Biochemist: The target is a DUF6968 domain-containing protein from Oxalobacteraceae, possibly just one domain of it: MKIENPTIIATEEIIWLREDGDEILIQANVGKPYEQVGAWACPAALIGVDGRYPDIVGGSSMQALHLAIRLIRQRLEHLIDAGEVLLYRNDRNCRWDLDSLNTSFGLG

The starting design is an 81-residue minibinder: QEEFEEEYERELREEEIFRFIEEVSDRYPEVFKKAGYKSARSVFDFLMEYFGSTASPEELKEYAREYIIRLLERSEEMREQ

Modelled complex:
Amino acid sequence: MKIENPTIIATEEIIWLREDGDEILIQANVGKPYEQVGAWACPAALIGVDGRYPDIVGGSSMQALHLAIRLIRQRLEHLIDAGEVLLYRNDRNCRWDLDSLNTSFGLG
Amino acid sequence: QEEFEEEYERELREEEIFRFIEEVSDRYPEVFKKAGYKSARSVFDFLMEYFGSTASPEELKEYAREYIIRLLERSEEMREQ
């Protein structure tokens, strides 16, 4: 279900500003897809929110990768829809919104 | 006939997972909100969408339980600040 020591191939860092002023560094990580018997799996994690997920299964490496990214986008969308404040790490005056999620993670 | 029985078994499995999530929501009303979910339904829908078809019934229940426990632990850490 979870491959040991996945090779991370992409990362996005996001600042989650809590109501009390605390900042949580979110790390959205996607690992290298790998082959299973009759399927492909892709490591995915949202450190600071859900941690590491079970590896995401797809019928091809492309599909597994796509589903992993879609999962991450959807969780970040949940936070935004719930009213949570997500900031760019390199610009605390700039907030993530659905448009920036689409730009960085694709449409959901 | 076999397809109907498998669908019924799947529905029973999913109902058990939803009831667990709902019980946690009732007992710890802020846990899911702190994790960015609007409701117990939202948590359930997320888990089923990504893990509901790729895990055995027992594996799905175990992961769902582990996930919810992690949300509870995270909520307690934030509250103690």

Where do they meet?

Structural biologist: The binder's helix 3 and the loop before it lie against a target helix bearing Arg70, Leu71, Gln74, Arg75 and His78. Helix 3 also reaches the target's Tyr53, Pro54, Ile56 and Val57, while helix 4 follows the target loop and strand from Gly48 to Pro54. All structures and binding effects here are computed, not measured.

Biochemist: How does mutating the binder's Ala35 to Asp change affinity for the target?

Structural biologist: It is predicted to lower it. This helix 2 residue keeps its backbone hydrogen bond to target Arg75, but binder Tyr37 stops resting against target His78, and new contacts between binder Arg74 and target Val49 do not compensate. A carboxylate may be unwelcome near the target's Asp50 and nonpolar Leu79.

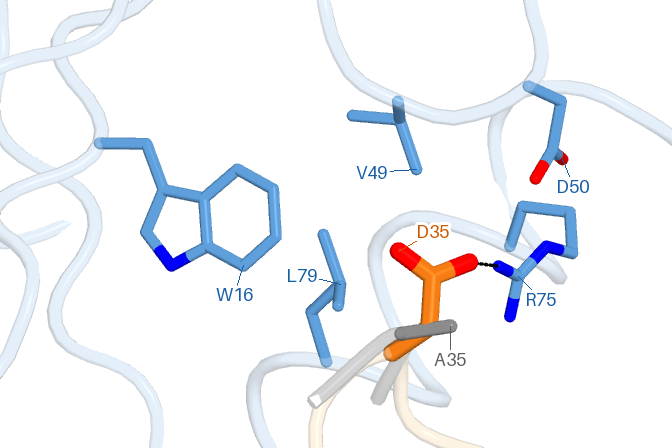
Ala35 to Asp, with the old side chain in gray, the new one in orange, and target Trp16, Val49, Asp50, Arg75 and Leu79 in blue. The close-ups each come from a single predicted structure, whose polar contacts are dashed; the text goes by what most predictions agree on, which may be fewer bonds.

Biochemist: Suppose I introduce Thr54 to Asn. What happens to binding?

Structural biologist: Predicted binding stays put. Either side chain lies against target Val57 from helix 3, so threonine's branched shape seems unnecessary. Thr54 stays, since only improvements are carried forward.

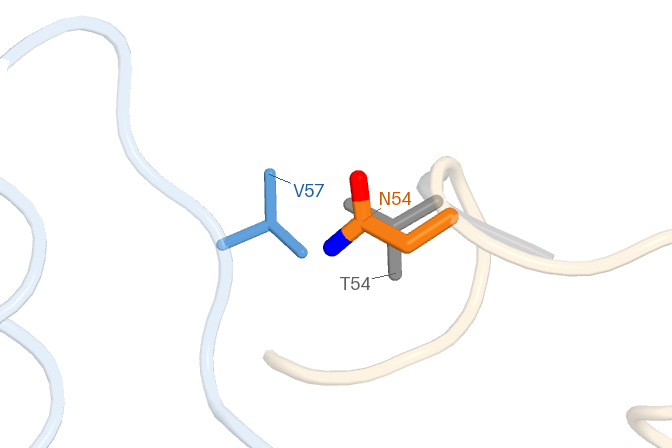
Thr54 to Asn, beside target Val57.

Biochemist: Is the Tyr67 to Gln variant a stronger binder than the best design so far?

Structural biologist: No, it is modelled as weaker. Tyr67, in helix 4, leans on target Asp50 and hydrogen-bonds to it. Glutamine still touches that residue but bonds to its backbone. Binder Tyr63 gains contact with target Tyr53, while binder Tyr37 loses target His78. A flexible amide probably fills this space less well than a rigid ring.

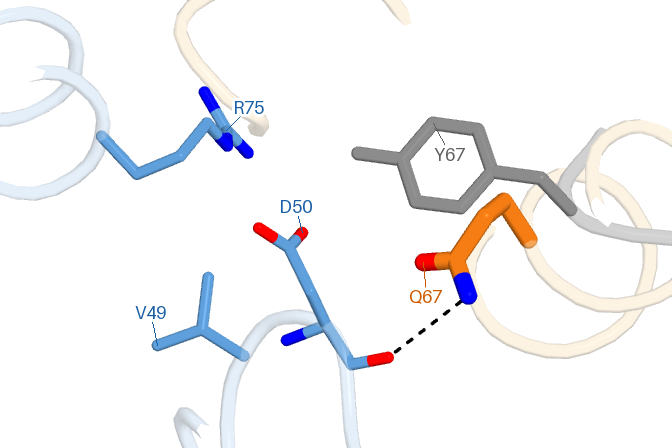
Tyr67 to Gln, with target Val49, Asp50 and Arg75.

Biochemist: Explain what Tyr37 to Asp does to binding.

Structural biologist: It severely impairs predicted binding. From the loop after helix 2, Tyr37 hydrogen-bonds to target Arg75 and lies against both Arg75 and His78. The variant cannot be placed reliably, so its contacts are unknown. Aspartate might seem a natural partner for arginine, but charge apparently cannot replace the ring's reach and broad surface.

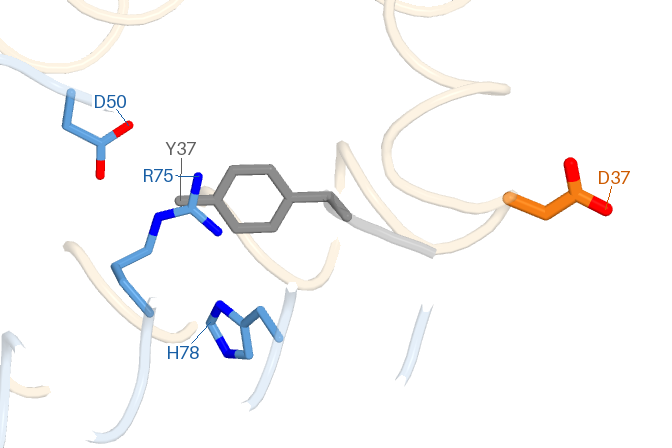
Tyr37 to Asp, with the variant laid onto the earlier design's pose near target Asp50, Arg75 and His78.

Biochemist: Is it correct to say that the Arg65 to Lys variant outperforms the best design so far?

Structural biologist: No, its predicted performance is on par. Neither residue makes a lasting target contact from this helix 4 position, and the positive charge is conserved.

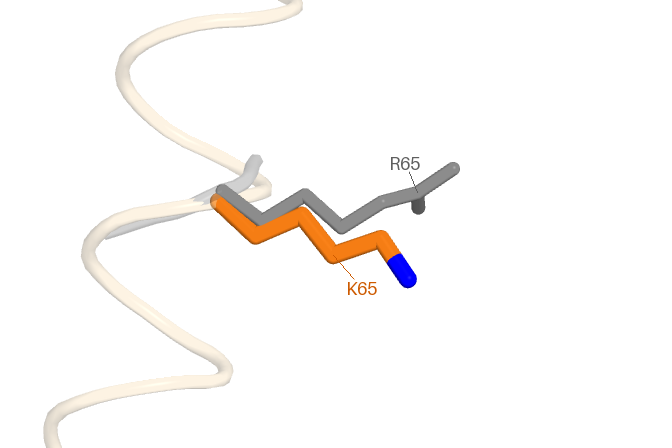
Arg65 to Lys, with no target residue close enough to be drawn.

Biochemist: How does Tyr67 to Lys change affinity?

Structural biologist: It is expected to lower it sharply. Tyrosine's contacts with target Asp50 give way to a complex with no dependable arrangement. Lysine could in principle pair with aspartate, but it lacks the ring, and the target's nearby Arg75 may repel it.

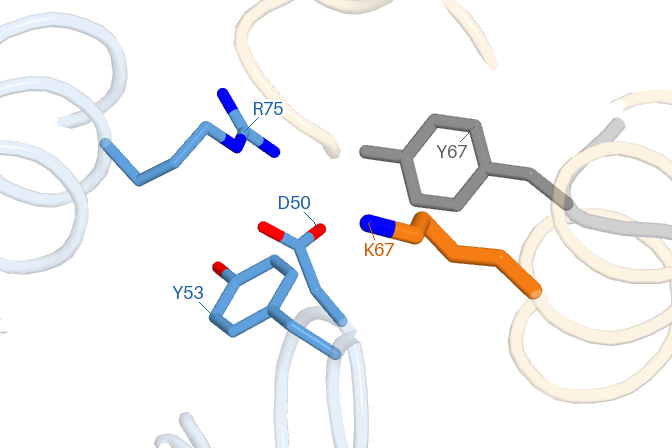
Tyr67 to Lys, with target Asp50, Tyr53 and Arg75.

Biochemist: If I introduce Tyr50 to Asn, what happens to binding?

Structural biologist: Predicted binding increases, and this becomes the best design so far. Tyr50, in helix 3, presses against and hydrogen-bonds to target Arg70, Leu71 and Gln74. Asparagine keeps only the packing with Leu71 and the bond to Gln74, and binder Glu49 loses its salt bridge to target Arg70. Meanwhile, the binder's own Arg70 gains a hydrogen bond to the backbone of target Arg52. A smaller residue may let the whole binder settle more comfortably, despite the local losses.

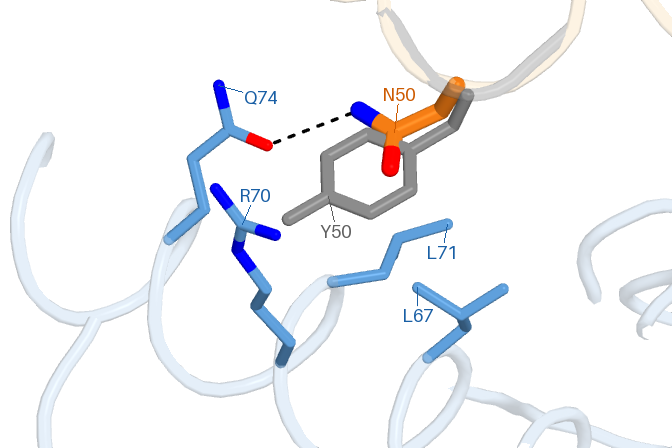
Tyr50 to Asn, with target Leu67, Arg70, Leu71 and Gln74.

Biochemist: With Asn50 in place, does Lys34 to Arg make a stronger binder?

Structural biologist: No, the two are computed to be equivalent. Both side chains only graze target Trp16 and Arg18 from helix 2, so arginine's larger head group finds nothing new to hold.

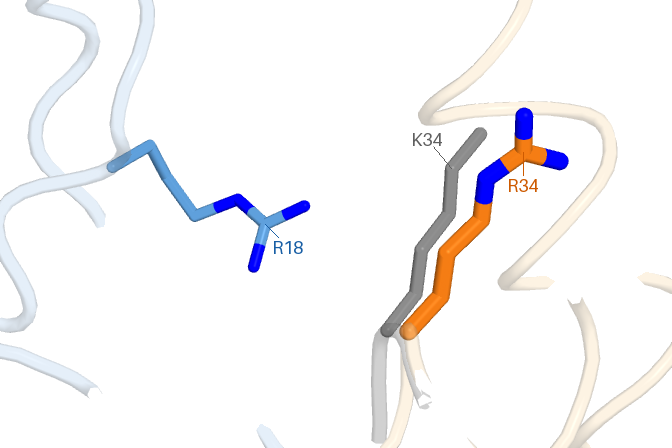
Lys34 to Arg, near target Arg18.

Biochemist: Explain what Glu5 to Ala does to binding.

Structural biologist: It leaves predicted binding essentially unchanged. The position is in helix 1, away from the interface, and neither residue consistently meets the target.

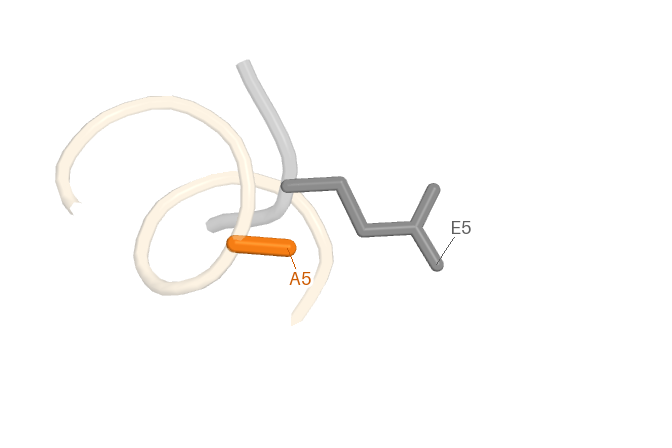
Glu5 to Ala, with the old binder laid onto the new pose and no target residue close enough to be drawn.

Biochemist: Is it correct that the Tyr67 to Asn variant outperforms the best design so far?

Structural biologist: No, it is predicted to underperform badly. Where tyrosine holds target Asp50, asparagine yields no trustworthy binding geometry. It lacks the ring and is shorter than glutamine, so it may simply fail to span the gap.

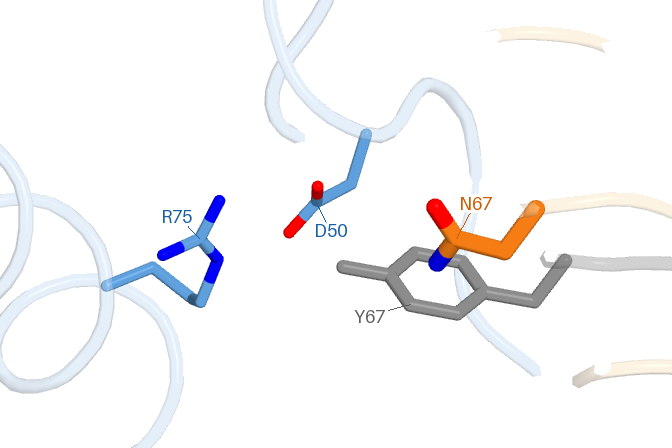
Tyr67 to Asn, with target Asp50 and Arg75.

Biochemist: How does mutating the binder's Arg70 to Ser change affinity?

Structural biologist: It probably leaves it unchanged, going by the prediction. This helix 4 arginine hydrogen-bonds to the backbones of target Asp50 and Arg52, whereas serine makes no stable contact. Binder Arg74 also loses its bond to target Gly48, and binder Met78 comes away from target Trp16. However, the arginine sits close to target Lys2, so relief from like-charge repulsion may offset those losses.

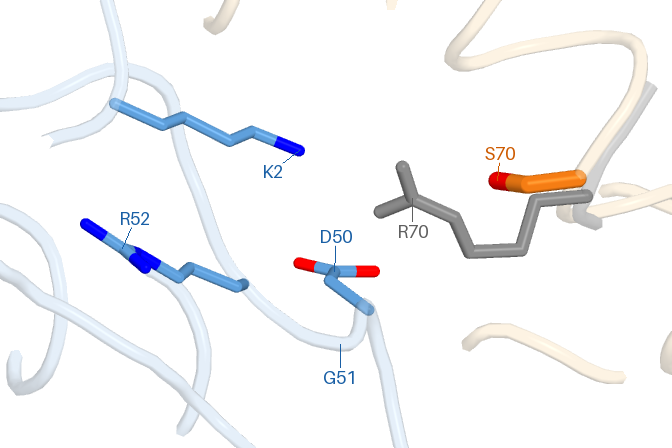
Arg70 to Ser, with target Lys2, Asp50, Gly51 and Arg52.

Biochemist: Say I mutate the binder's Leu71 to Met. What happens to binding?

Structural biologist: Computed binding holds steady. Leucine, in helix 4, only brushes target Val49 and Asp50, and methionine has no persistent contact. Binder Tyr67 gains a hydrogen bond to target Arg75, while binder Arg70 loses its bond to target Arg52 and binder Met78 leaves target Trp16. These shifts may roughly cancel.

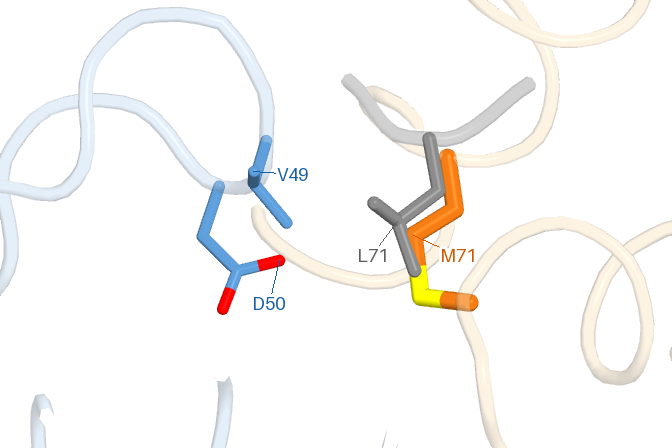
Leu71 to Met, near target Val49 and Asp50.

Biochemist: Is the Tyr67 to Arg variant stronger than the best design so far?

Structural biologist: No, it is predicted to be much weaker. No convincing placement emerges, so nothing suggests that a salt bridge replaces tyrosine's contacts with target Asp50. Since neutral amides also lose ground here, the missing aromatic ring and hydroxyl are a likelier common cause than charge alone.

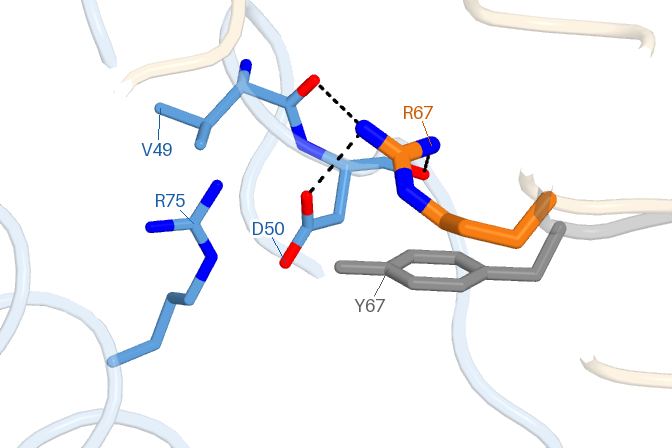
Tyr67 to Arg, with target Val49, Asp50 and Arg75.

Biochemist: Explain the effect of Gly36 to Met on binding.

Structural biologist: It greatly impairs binding in the model. This loop glycine skims target Arg75, His78, Leu79 and Ala82. Methionine reaches target Trp16, Leu79 and Glu84, but binder Phe46 loses its contact with target His78. The added bulk may wedge the surfaces apart, or the loop may need a backbone shape that glycine adopts most easily.

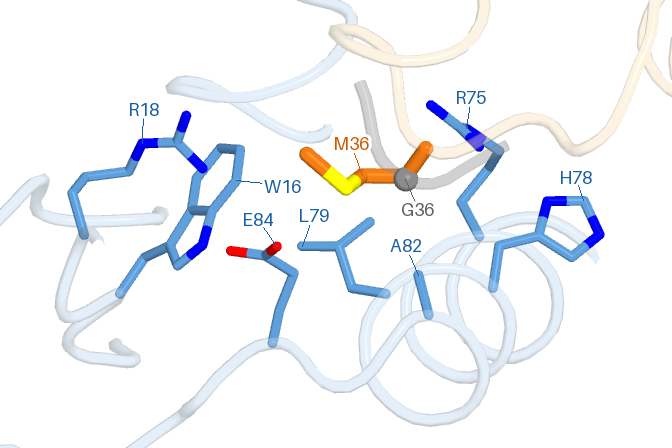
Gly36 to Met, among target Trp16, Arg75, His78, Leu79, Ala82 and Glu84.

Biochemist: Would it be correct to say that the Gln81 to Ala variant beats the best design so far?

Structural biologist: No, their predicted binding is comparable. At the binder's C-terminus, glutamine has only a glancing contact with target Asp22, and alanine an equally faint one with target Asp20. Neither seems to contribute much.

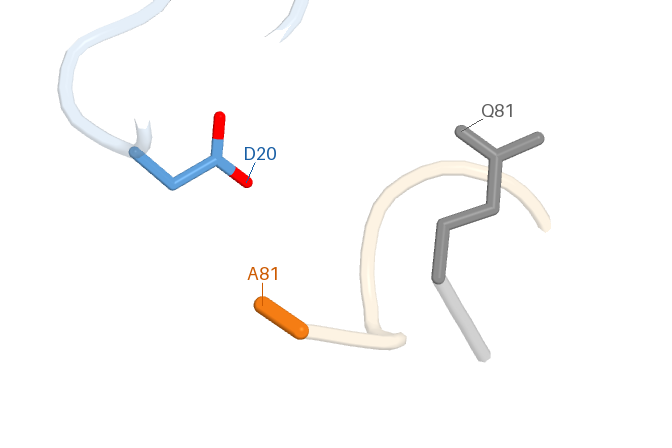
Gln81 to Ala, with the old binder laid onto the new pose near target Asp20.

Biochemist: How does Phe46 to Leu change affinity?

Structural biologist: It is predicted to lower it. From helix 3, Phe46 spans target Tyr53, Leu71, Gln74, Arg75 and His78. Leucine keeps the contacts on the target helix but misses Tyr53. Binder Arg70 and Met78 also lose hold of target Arg52 and Trp16, respectively. Hydrophobicity alone seems insufficient, as the larger ring bridges the target's helix and loop.

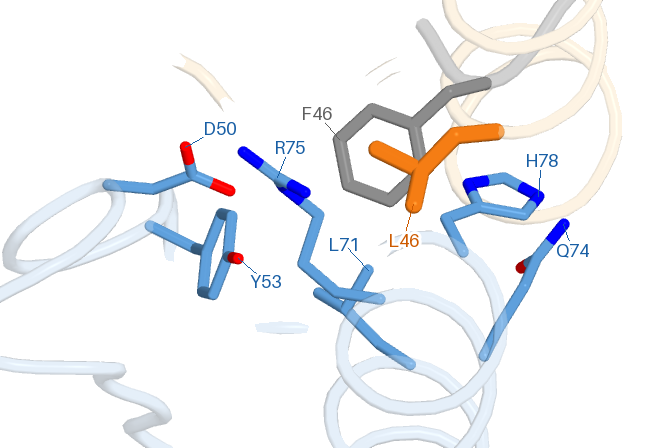
Phe46 to Leu, with target Tyr53, Leu71, Gln74, Arg75 and His78.

Biochemist: Suppose I introduce Asn50 to Ala. What happens to binding?

Structural biologist: Predicted binding stays about the same, so Asn50 remains. Alanine still touches target Leu71 but cannot hydrogen-bond to Gln74. Binder Tyr67 gains a bond to target Arg75, while binder Thr54 and Met78 lose contact with target Val57 and Trp16, respectively. This suggests that asparagine's advantage over tyrosine comes from its smaller size more than its hydrogen bond.

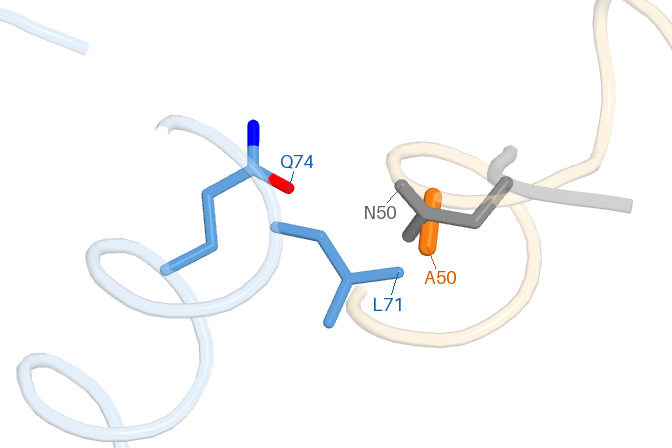
Asn50 to Ala, with target Leu71 and Gln74.

Biochemist: Is the Tyr63 to Trp variant a stronger binder than the best design so far?

Structural biologist: Yes, it is modelled as stronger, and the mutation is kept. Tyr63, in helix 4, rests on target Pro54, while tryptophan covers both Pro54 and Tyr53. Binder Glu66 also gains a salt bridge to target Lys2. Aromatic faces pair well with proline rings, and the broader indole probably makes fuller use of this patch.

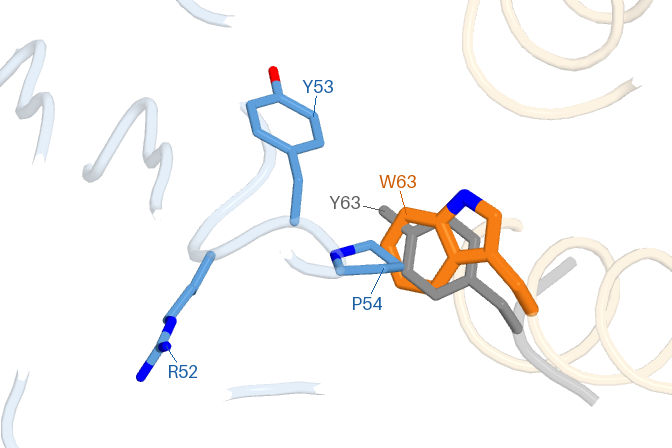
Tyr63 to Trp, with target Arg52, Tyr53 and Pro54.

Biochemist: Which design is best overall?

Structural biologist: The one carrying Tyr50 to Asn and Tyr63 to Trp. It is predicted to bind far better than the starting design, with a confidently modelled interface: QEEFEEEYERELREEEIFRFIEEVSDRYPEVFKKAGYKSARSVFDFLMENFGSTASPEELKEWAREYIIRLLERSEEMREQ

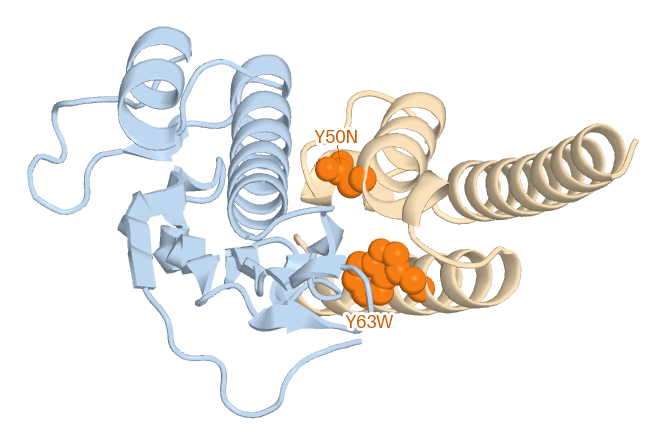
The whole final complex, with the target in pale blue, the binder in pale orange, and the mutated Asn50 and Trp63 side chains as orange spheres.

Biochemist: So what does this target want from a binder?

Structural biologist: The predictions favor aromatic side chains at the binder's main anchors: Tyr37 against target Arg75 and His78, Phe46 bridging target Tyr53 and the helix, Trp63 over target Tyr53 and Pro54, and Tyr67 on target Asp50. Binder Phe51 also covers target Tyr53, Pro54, Ile56 and Leu71, though no variant tests it.

Where the binder runs close to the target helix, they favor small residues: alanine over aspartate at 35, glycine at 36, and asparagine or alanine at 50. Binder positions 5, 34, 54, 65, 70, 71 and 81 tolerate the mutations tried, without benefit.

They argue against adding bulk at 36 or 50, shrinking the ring at 46 to leucine, and trading Tyr37 or Tyr67 for a polar or charged side chain without a ring, even when an opposite charge lies nearby on the target.